# A Minibinder on the Tyrosine Face of a DUF4288 Protein

A lone tyrosine marked the site on this DUF4288 domain-containing protein from Rhizobiaceae. It lay on a strand beside an acid-rich helix and several loops, facing a 94-residue helical minibinder. Every structure and outcome here was inferred by computation, and nothing was measured.

Target sequence: MQTAPTLTLYTYTTAANLGEARWNDRDRADQFFEDVESAKRDLLEVRDEIAEDDETGPTAICLERIETIPMTEAAILALLNDGVGAIVHRYEIIETIDVT

Starting binder: KEEKDEEEKEIKFRIAIYIAEFLLDQMEELIKIVQNTDDKEEKIEILKQIRELLKILSKVLSSVNDKSHSIIKSLRRKFRKIILYVEYLESQVQ

Co-folded model of the target and the binder:
């Protein structure tokens, strides 16, 4: 049994930009949520705002789940120095939500 | 001193909100320009400008102590909306 906990985190992105490789860019300003309900609620609010716009925009948004490596001191340093991608153990798409 | 400190916090909070709203308005206008521009190189340049503004906005929102405030939550949601538009538009230019 590991002494440090793993975390399950949630986020979302466009269907055009899927994949954990996007977190190799340390400058990304993603927001992560601690539970799926919070992430989905925020996603739906953003979806509704996009749907009200006149501009052509994203047509689908994907809800994502991330399981981390054990959050040791080394993992925390990797997160701070290298970004979220460094601590991702498992990545999956939970749901795809159409904007229209 | 405590009353003065609280006034400084309120002023900083209001300034952060003003700056965040200004940046969001600017980025929304830039998105409209990208949508109405035919020139690929111009689109790329404008999208880079939006990315720079997003970095500034991220810092402004992170500077706010009361992150649970309803106004801050709303601004962060608009921030995420802009990111989704930018990612979409970048994929269309490729």
């Amino acid at each position: 049994m590991q002494t440090a906990p793993t975390l399950t985190l949630y986020t979302y992105t466009t269907a055009a930009n899927l994949g954990e490789a996007r977190w190799n860019d340390r400058d990304r300003a993603d927001q992560f949520f601690e539970d799926v309900e919070s992430a989905k609620r925020d996603l739906l609010e953003v979806r509704d705002e996009i749907a009200e716009d006149d501009e052509t925009g994203p047509t689908a948004i994907c809800l994502e789940r991330i399981e981390t490596i054990p959050m040791t001191e080394a993992a925390i340093l990797a997160l701070l120095n290298d970004g979220v991608g460094a601590i991702v153990h498992r990545y999956e798409i939970i749901e795809t939500i159409d904007v229209t | 001193k405590e009353e003065k400190d609280e006034e400084e916090k309120e002023i900083k909070f209001r300034i952060a909100i003003y700056i965040a709203e200004f940046l969001l308005d600017q980025m929304e206008e830039l998105i409209k320009i990208v949508q109405n521009t035919d020139d690929k190189e111009e689109k790329i340049e404008i999208l880079k400008q939006i990315r720079e503004l997003l970095k500034i906005l991220s810092k402004v929102l992170s500077s706010v102590n009361d992150k649970s405030h309803s106004i801050i939550k709303s601004l962060r949601r608009k921030f995420r909306k802009i990111i989704l538009y930018v990612e979409y538009l970048e994929s269309q230019v490729q």

The binder's third helix made most of the contacts, including those with that tyrosine, the target's Y12. Each mutant was built on the best design so far, the incumbent, and compared with it. All mutations were in the binder.

## The target's acidic helix and neighbouring loops

The first mutation was Y85->R. In helix 3, Y85 had rested on the target's I50, D53, G57 and P58 and hydrogen-bonded to D53. The mutant's predicted engagement with the target faded sharply. No reliable pose emerged, suggesting that a positive charge near D53 could not replace the ring's fit.

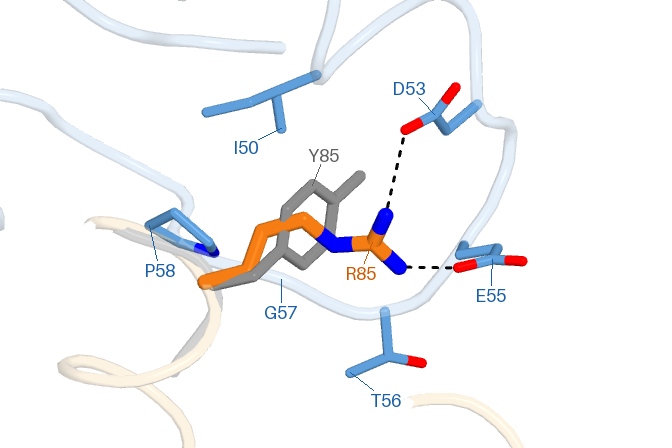
Y85->R near the target's I50, D53 and P58, with the old side chain gray, the new one orange and target residues blue. Dashes in these pictures mark polar contacts in a single prediction; some don't hold up in repeat predictions, and the text doesn't count them.

L57->H changed a helix 2 leucine with no consistent target contact. The computed effect on binding was neutral. The histidine also stayed clear of the target, which probably explained the indifference.

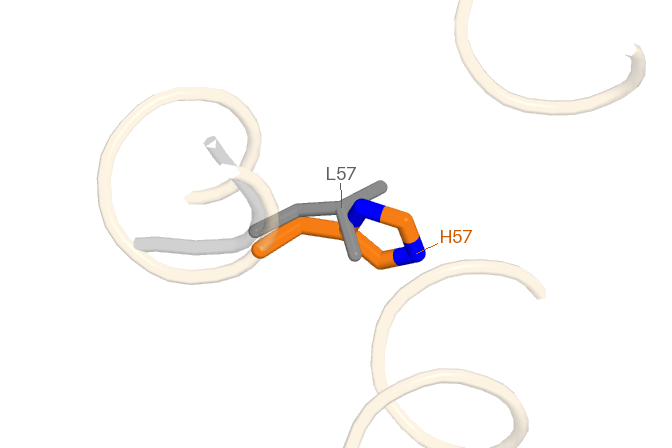
L57->H, with no target residue close enough to draw.

R77->Y and K81->L came together in helix 3. R77 had touched the target's E45 and V46, forming salt bridges with E45 and E49; K81 had lain against V46, E49 and I50 and paired with D53. Frankly, the mutant looked like a large step backward in the prediction. It had no credible pose. Removing both positive charges from an acidic surface may have been responsible, but neither mutation was isolated.

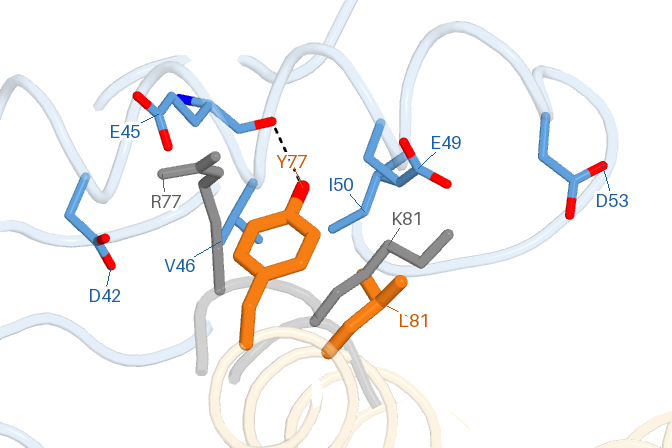
R77->Y and K81->L beside the target's E45, V46, E49 and D53.

Y85->L replaced the ring that spanned the target's I50 to P58. Per the model, binding moved downward. Leucine reached only I50, and the binder's K32 and K81 lost touch with the target's E55 and V46, respectively. Hydrophobicity alone seemed insufficient.

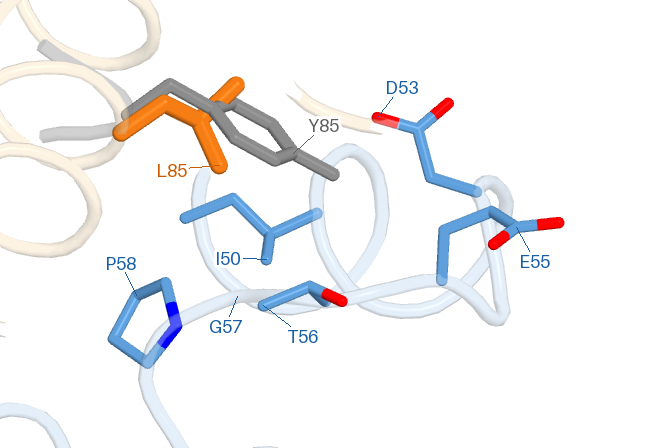
Y85->L near the target's I50, D53 and P58.

S91->Q lengthened a serine late in helix 3 that grazed the target's A16. In predicted binding, it was neither a gain nor a loss. Glutamine settled against A16 while the binder's I83 left the target's A29, apparently a trade of minor contacts.

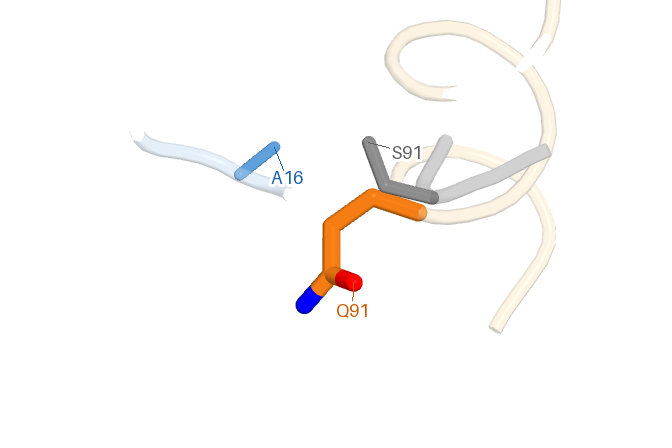
S91->Q beside the target's A16.

Y85->M put a flexible chain where tyrosine had combined packing with a hydrogen bond to the target's D53. It seemed unfavorable to modelled binding. Methionine retained the target's I50, G57 and P58 but lost D53, and the binder's R80 stopped packing against Y12. Reach without the ring and hydroxyl was evidently not enough.

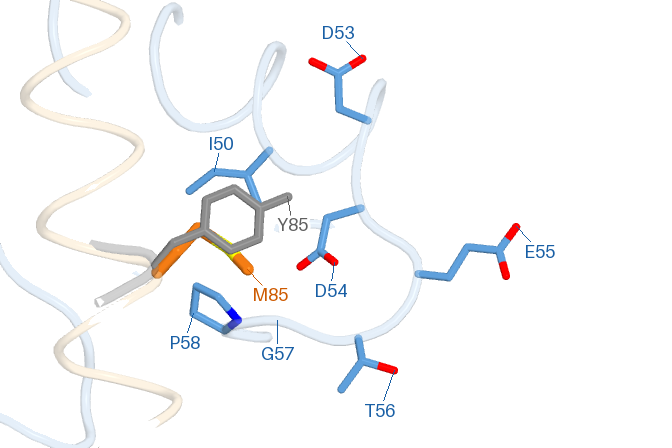
Y85->M among the target's I50, D53, G57 and P58.

Q35->E in helix 1 accompanied K55->M in helix 2. Q35 had touched the target's E55 and T56, hydrogen-bonding to the T56 backbone, while K55 had formed a salt bridge with the target's D27. Predicted engagement weakened. The glutamate lost the hydrogen bond and sat near the like charge of E55; the methionine touched D27 without pairing. Either change could have hurt on so acidic a surface.

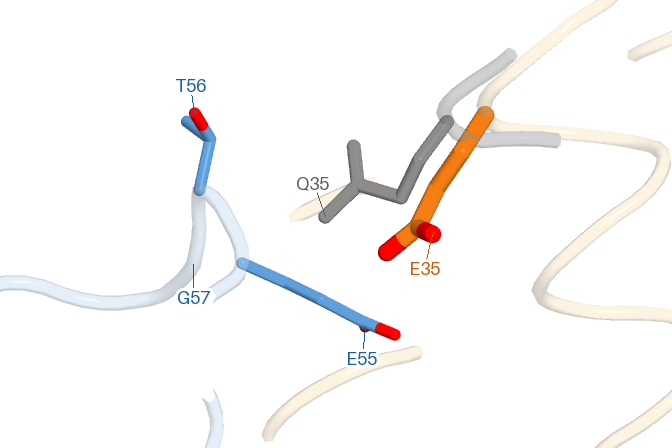
Q35->E near the target's E55, T56 and G57.

K78->Y and Y85->Q altered a helix 3 lysine that skimmed the target's E49 and the tyrosine over its I50 and P58. The computed effect was unfavorable. Y78 remained marginal, and Q85 only brushed the target's D53, T56 and P58. The lost tyrosine packing was the likelier cause, given the earlier mutants at 85.

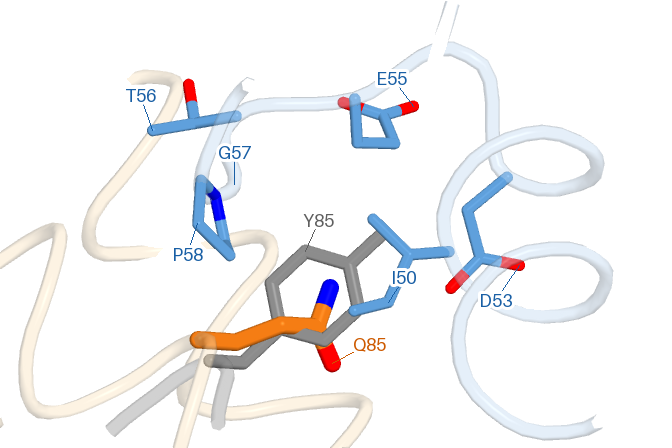
Y85->Q near the target's D53, T56 and P58.

## Around the target's tyrosine

R80->N was combined with Y85->L. In helix 3, R80 had packed against and hydrogen-bonded to the target's Y12 and Q31 and paired with D42; Y85 had covered I50 through P58. As modelled, the mutant looked like a step backward. N80 hydrogen-bonded to Y12, Q31 and D42, while L85 again held only I50. Since Y85->L alone had fared similarly, the asparagine could not be blamed.

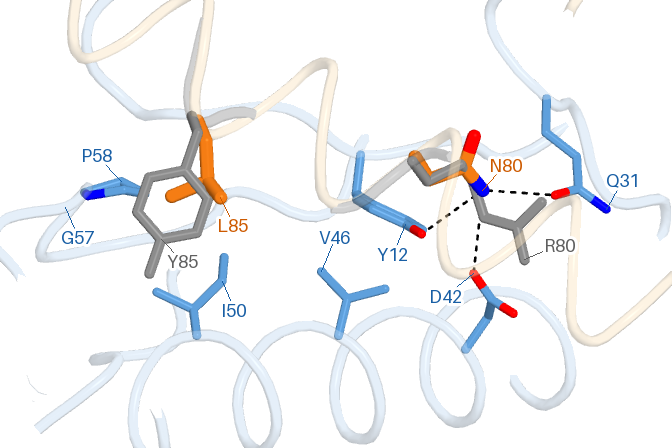
R80->N and Y85->L with the target's Y12, Q31, D42 and I50.

L84->E changed a helix 3 leucine nestled among the target's Y12, T13, T14, I50 and I61. The model moved binding far downward. No dependable pose remained, probably because burying a carboxylate in this largely nonpolar pocket would strip it of water without compensation.

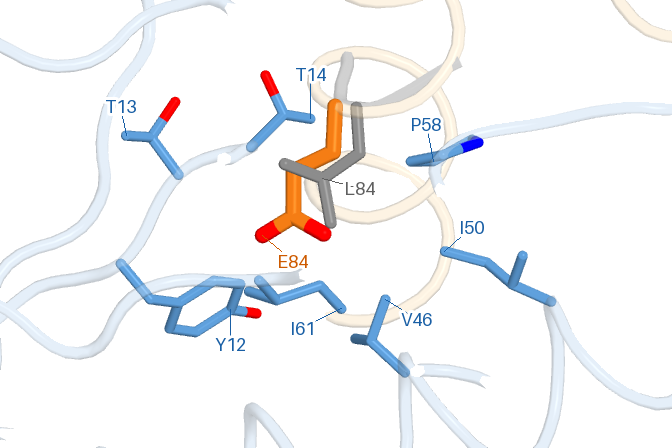
L84->E laid onto the incumbent's pose, among the target's Y12, T14, I50 and I61.

Y85->E placed an acid where tyrosine had packed on the target's I50 and bonded to D53. For predicted binding, this was a setback. Glutamate scarcely met I50, and the binder's L84 lost the target's I61. Repulsion from D53 may have contributed, although the missing aromatic ring was common to every replacement here.

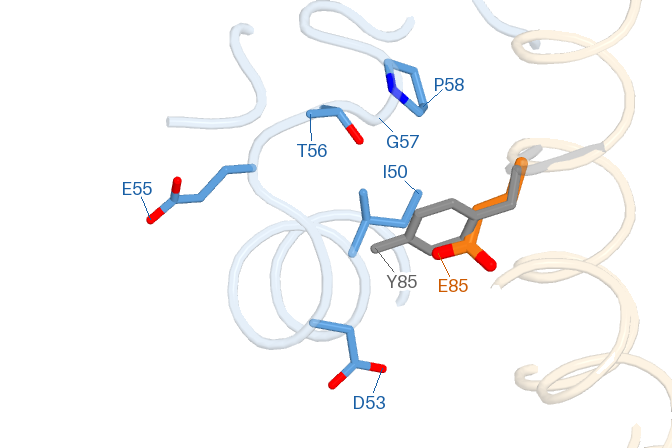
Y85->E near the target's I50, D53 and E55.

L84->F enlarged the leucine lying between the target's Y12, T13, T14, I50 and I61. It appeared favorable to computed binding, and the mutant became the incumbent. Phenylalanine kept Y12, T13 and T14 and reached V46, though it missed I50 and I61 in this structure. The binder's R80 shifted from the target's Q31 to the A29 backbone. A larger nonpolar side chain plausibly filled the pocket better.

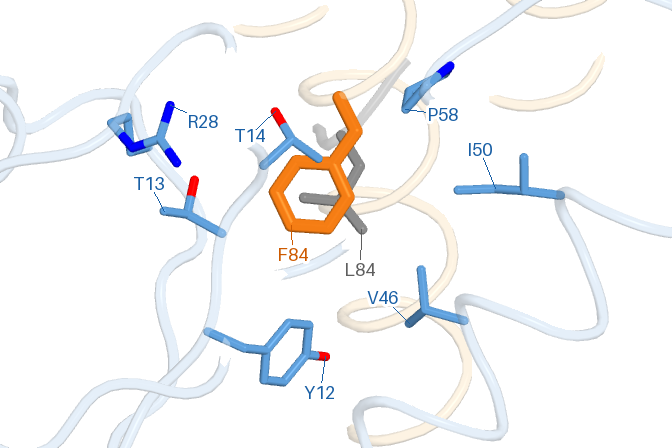
L84->F among the target's Y12, T13, T14 and V46.

R80->T shortened an arginine that now hydrogen-bonded to the target's Y12 and A29 backbone and paired with D42. Expected engagement remained steady. Threonine packed against Y12 and V46, and the binder's F84 reached the target's I61. The added packing may have offset the lost polar bonds.

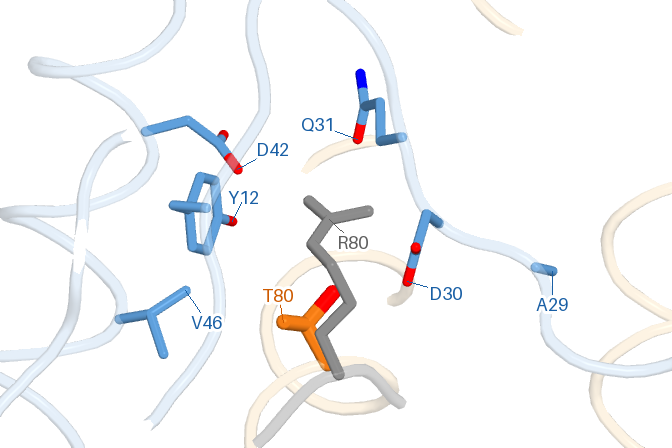
R80->T near the target's Y12, A29, D42 and V46.

## The rim of the site

S58->E changed a helix 2 serine in glancing contact with the target's R26. The modelled effect was neutral. Glutamate formed no salt bridge with R26 and merely skimmed the target's A29, so the position was probably too peripheral to matter.

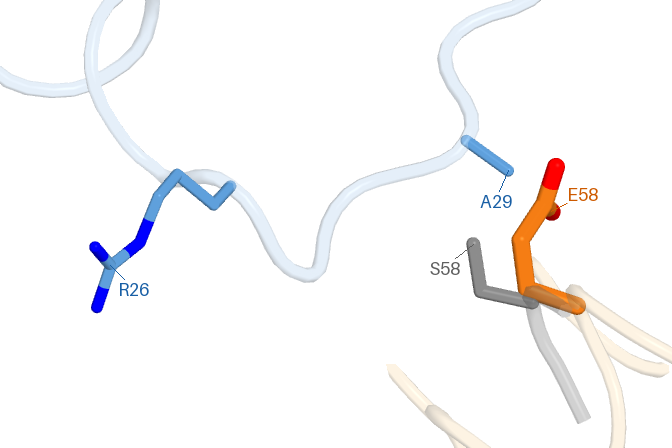
S58->E near the target's R26 and A29.

Q35->R arrived with V93->L. Q35 had touched the target's E55 and bonded to the T56 backbone; V93, near the end of helix 3, had no lasting target contact. In the prediction, this looked like an improvement, and both mutations were carried forward. R35 kept the glutamine's contacts and L93 made none, so the contacts did not explain the gain. A positive charge near E55 might have helped, but neither mutation was tested alone.

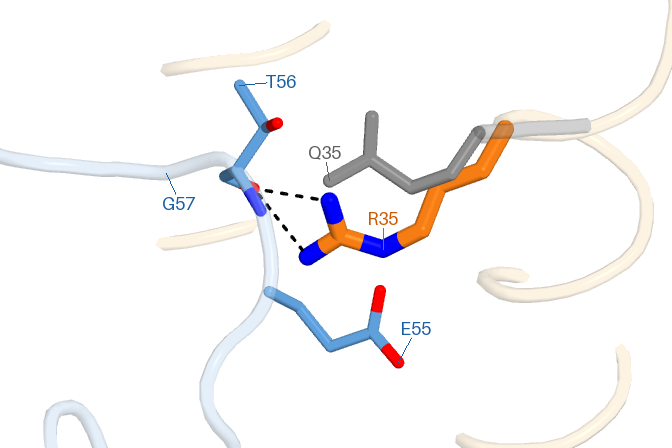
Q35->R beside the target's E55 and T56.

F22->K and S91->H altered a helix 1 residue without regular target contact and the serine grazing the target's A16. Per the model, binding moved neither up nor down. K22 stayed off the interface, while H91 leaned on A16 to no apparent benefit.

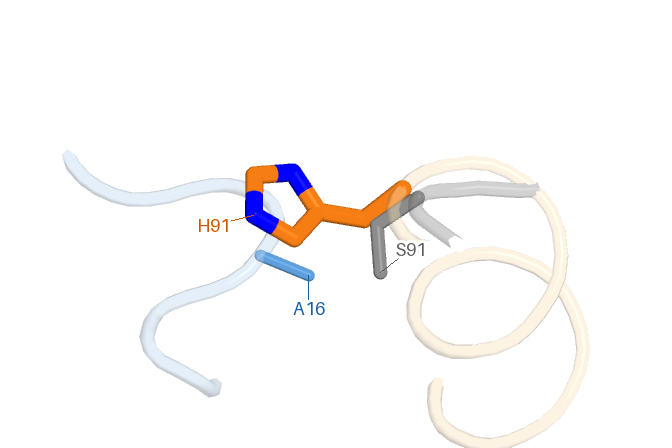
S91->H beside the target's A16.

S91->H was then tried alone, again replacing the serine's light touch on the target's A16. In terms of predicted binding, it was level with the incumbent. Histidine packed against A16, as glutamine had, suggesting that covering this small loop residue added little.

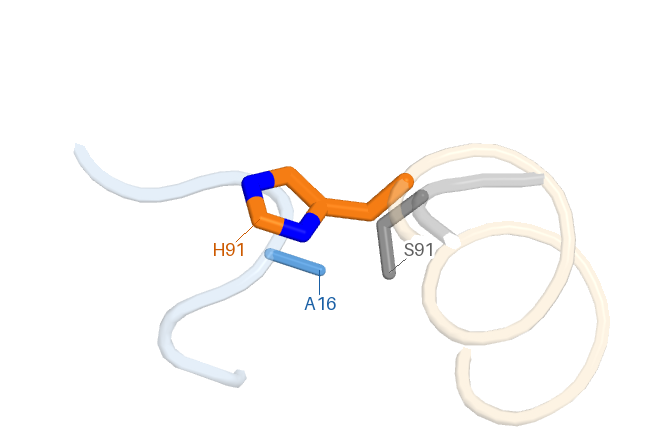
The single mutation S91->H near the target's A16.

## The face of the target's helix

R77->I replaced an arginine that lay on the target's D42, E45 and V46 and formed salt bridges with both acids. The change seemed favorable to modelled binding and entered the incumbent. Isoleucine kept the packing without the bridges. Nearby, the binder's R80 reached the target's V46, K81 paired with E49 and F84 regained I50. A compact nonpolar residue may have seated the helices more snugly, while K81, absent from the earlier R77->Y mutant, still supplied charge.

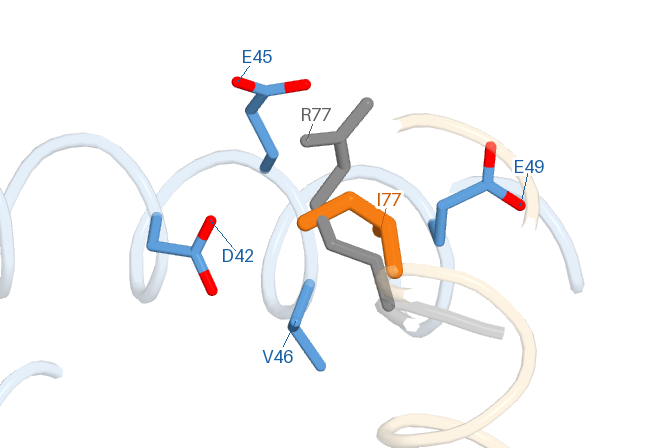
R77->I against the target's D42, E45 and V46.

K81->W was paired with F84->Y. K81 had touched the target's E49 and I50 and formed salt bridges with E49 and D53; F84 had filled the pocket lined by Y12, T13, T14, V46, I50 and I61. Predicted engagement fell steeply. W81 packed without salt bridges, and Y84 hydrogen-bonded to the Y12 backbone but lost I50 and I61. The binder's Y85 also left I50. Lost charge, crowding or a buried hydroxyl could each have contributed.

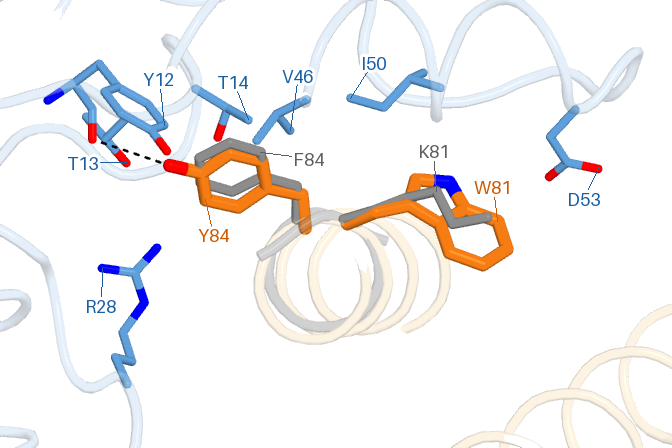
F84->Y and K81->W near the target's Y12, V46, I50 and D53.

## The interface as a whole

The best design carried Q35->R, R77->I, L84->F and V93->L. Its predicted binding was far better than the starting binder's, and its interface was modelled with confidence.

Final binder: KEEKDEEEKEIKFRIAIYIAEFLLDQMEELIKIVRNTDDKEEKIEILKQIRELLKILSKVLSSVNDKSHSIIKSLRIKFRKIIFYVEYLESQLQ

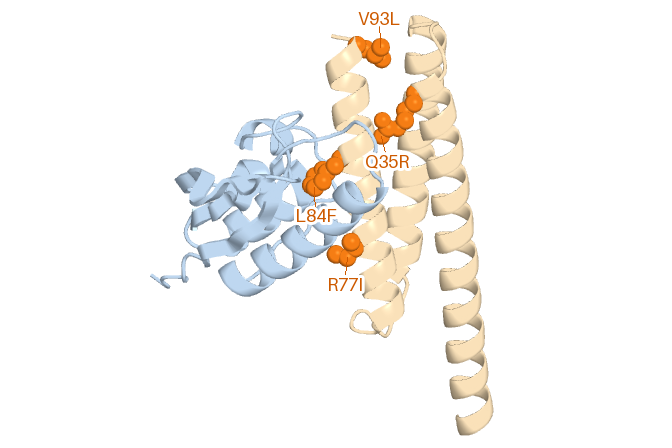
The final complex, with the target pale blue, the binder pale orange and side chains that differ from the start as orange spheres.

The predictions favored a nonpolar centre on helix 3, bordered by charges complementary to the target. Binder position 84 did best with phenylalanine in the pocket beside the target's Y12. Position 85 called for tyrosine, with its ring over the target's I50, G57 and P58 and a hydrogen bond to D53. Position 77 preferred isoleucine to arginine against the target's V46.

Lysine at binder position 81, paired with the target's E49 and D53, appeared worth keeping, and arginine suited position 35, though both were changed only alongside other mutations. The binder's F79, E87 and Y88 contacted the target's loops but went untested. Position 80 accepted threonine, and the changes at 22, 57, 58 and 91 made little difference.

The predictions argued against an acid at binder position 84, any of the tested replacements for Y85, and combinations that removed K81 or made the binder more negative opposite the target's acidic loops.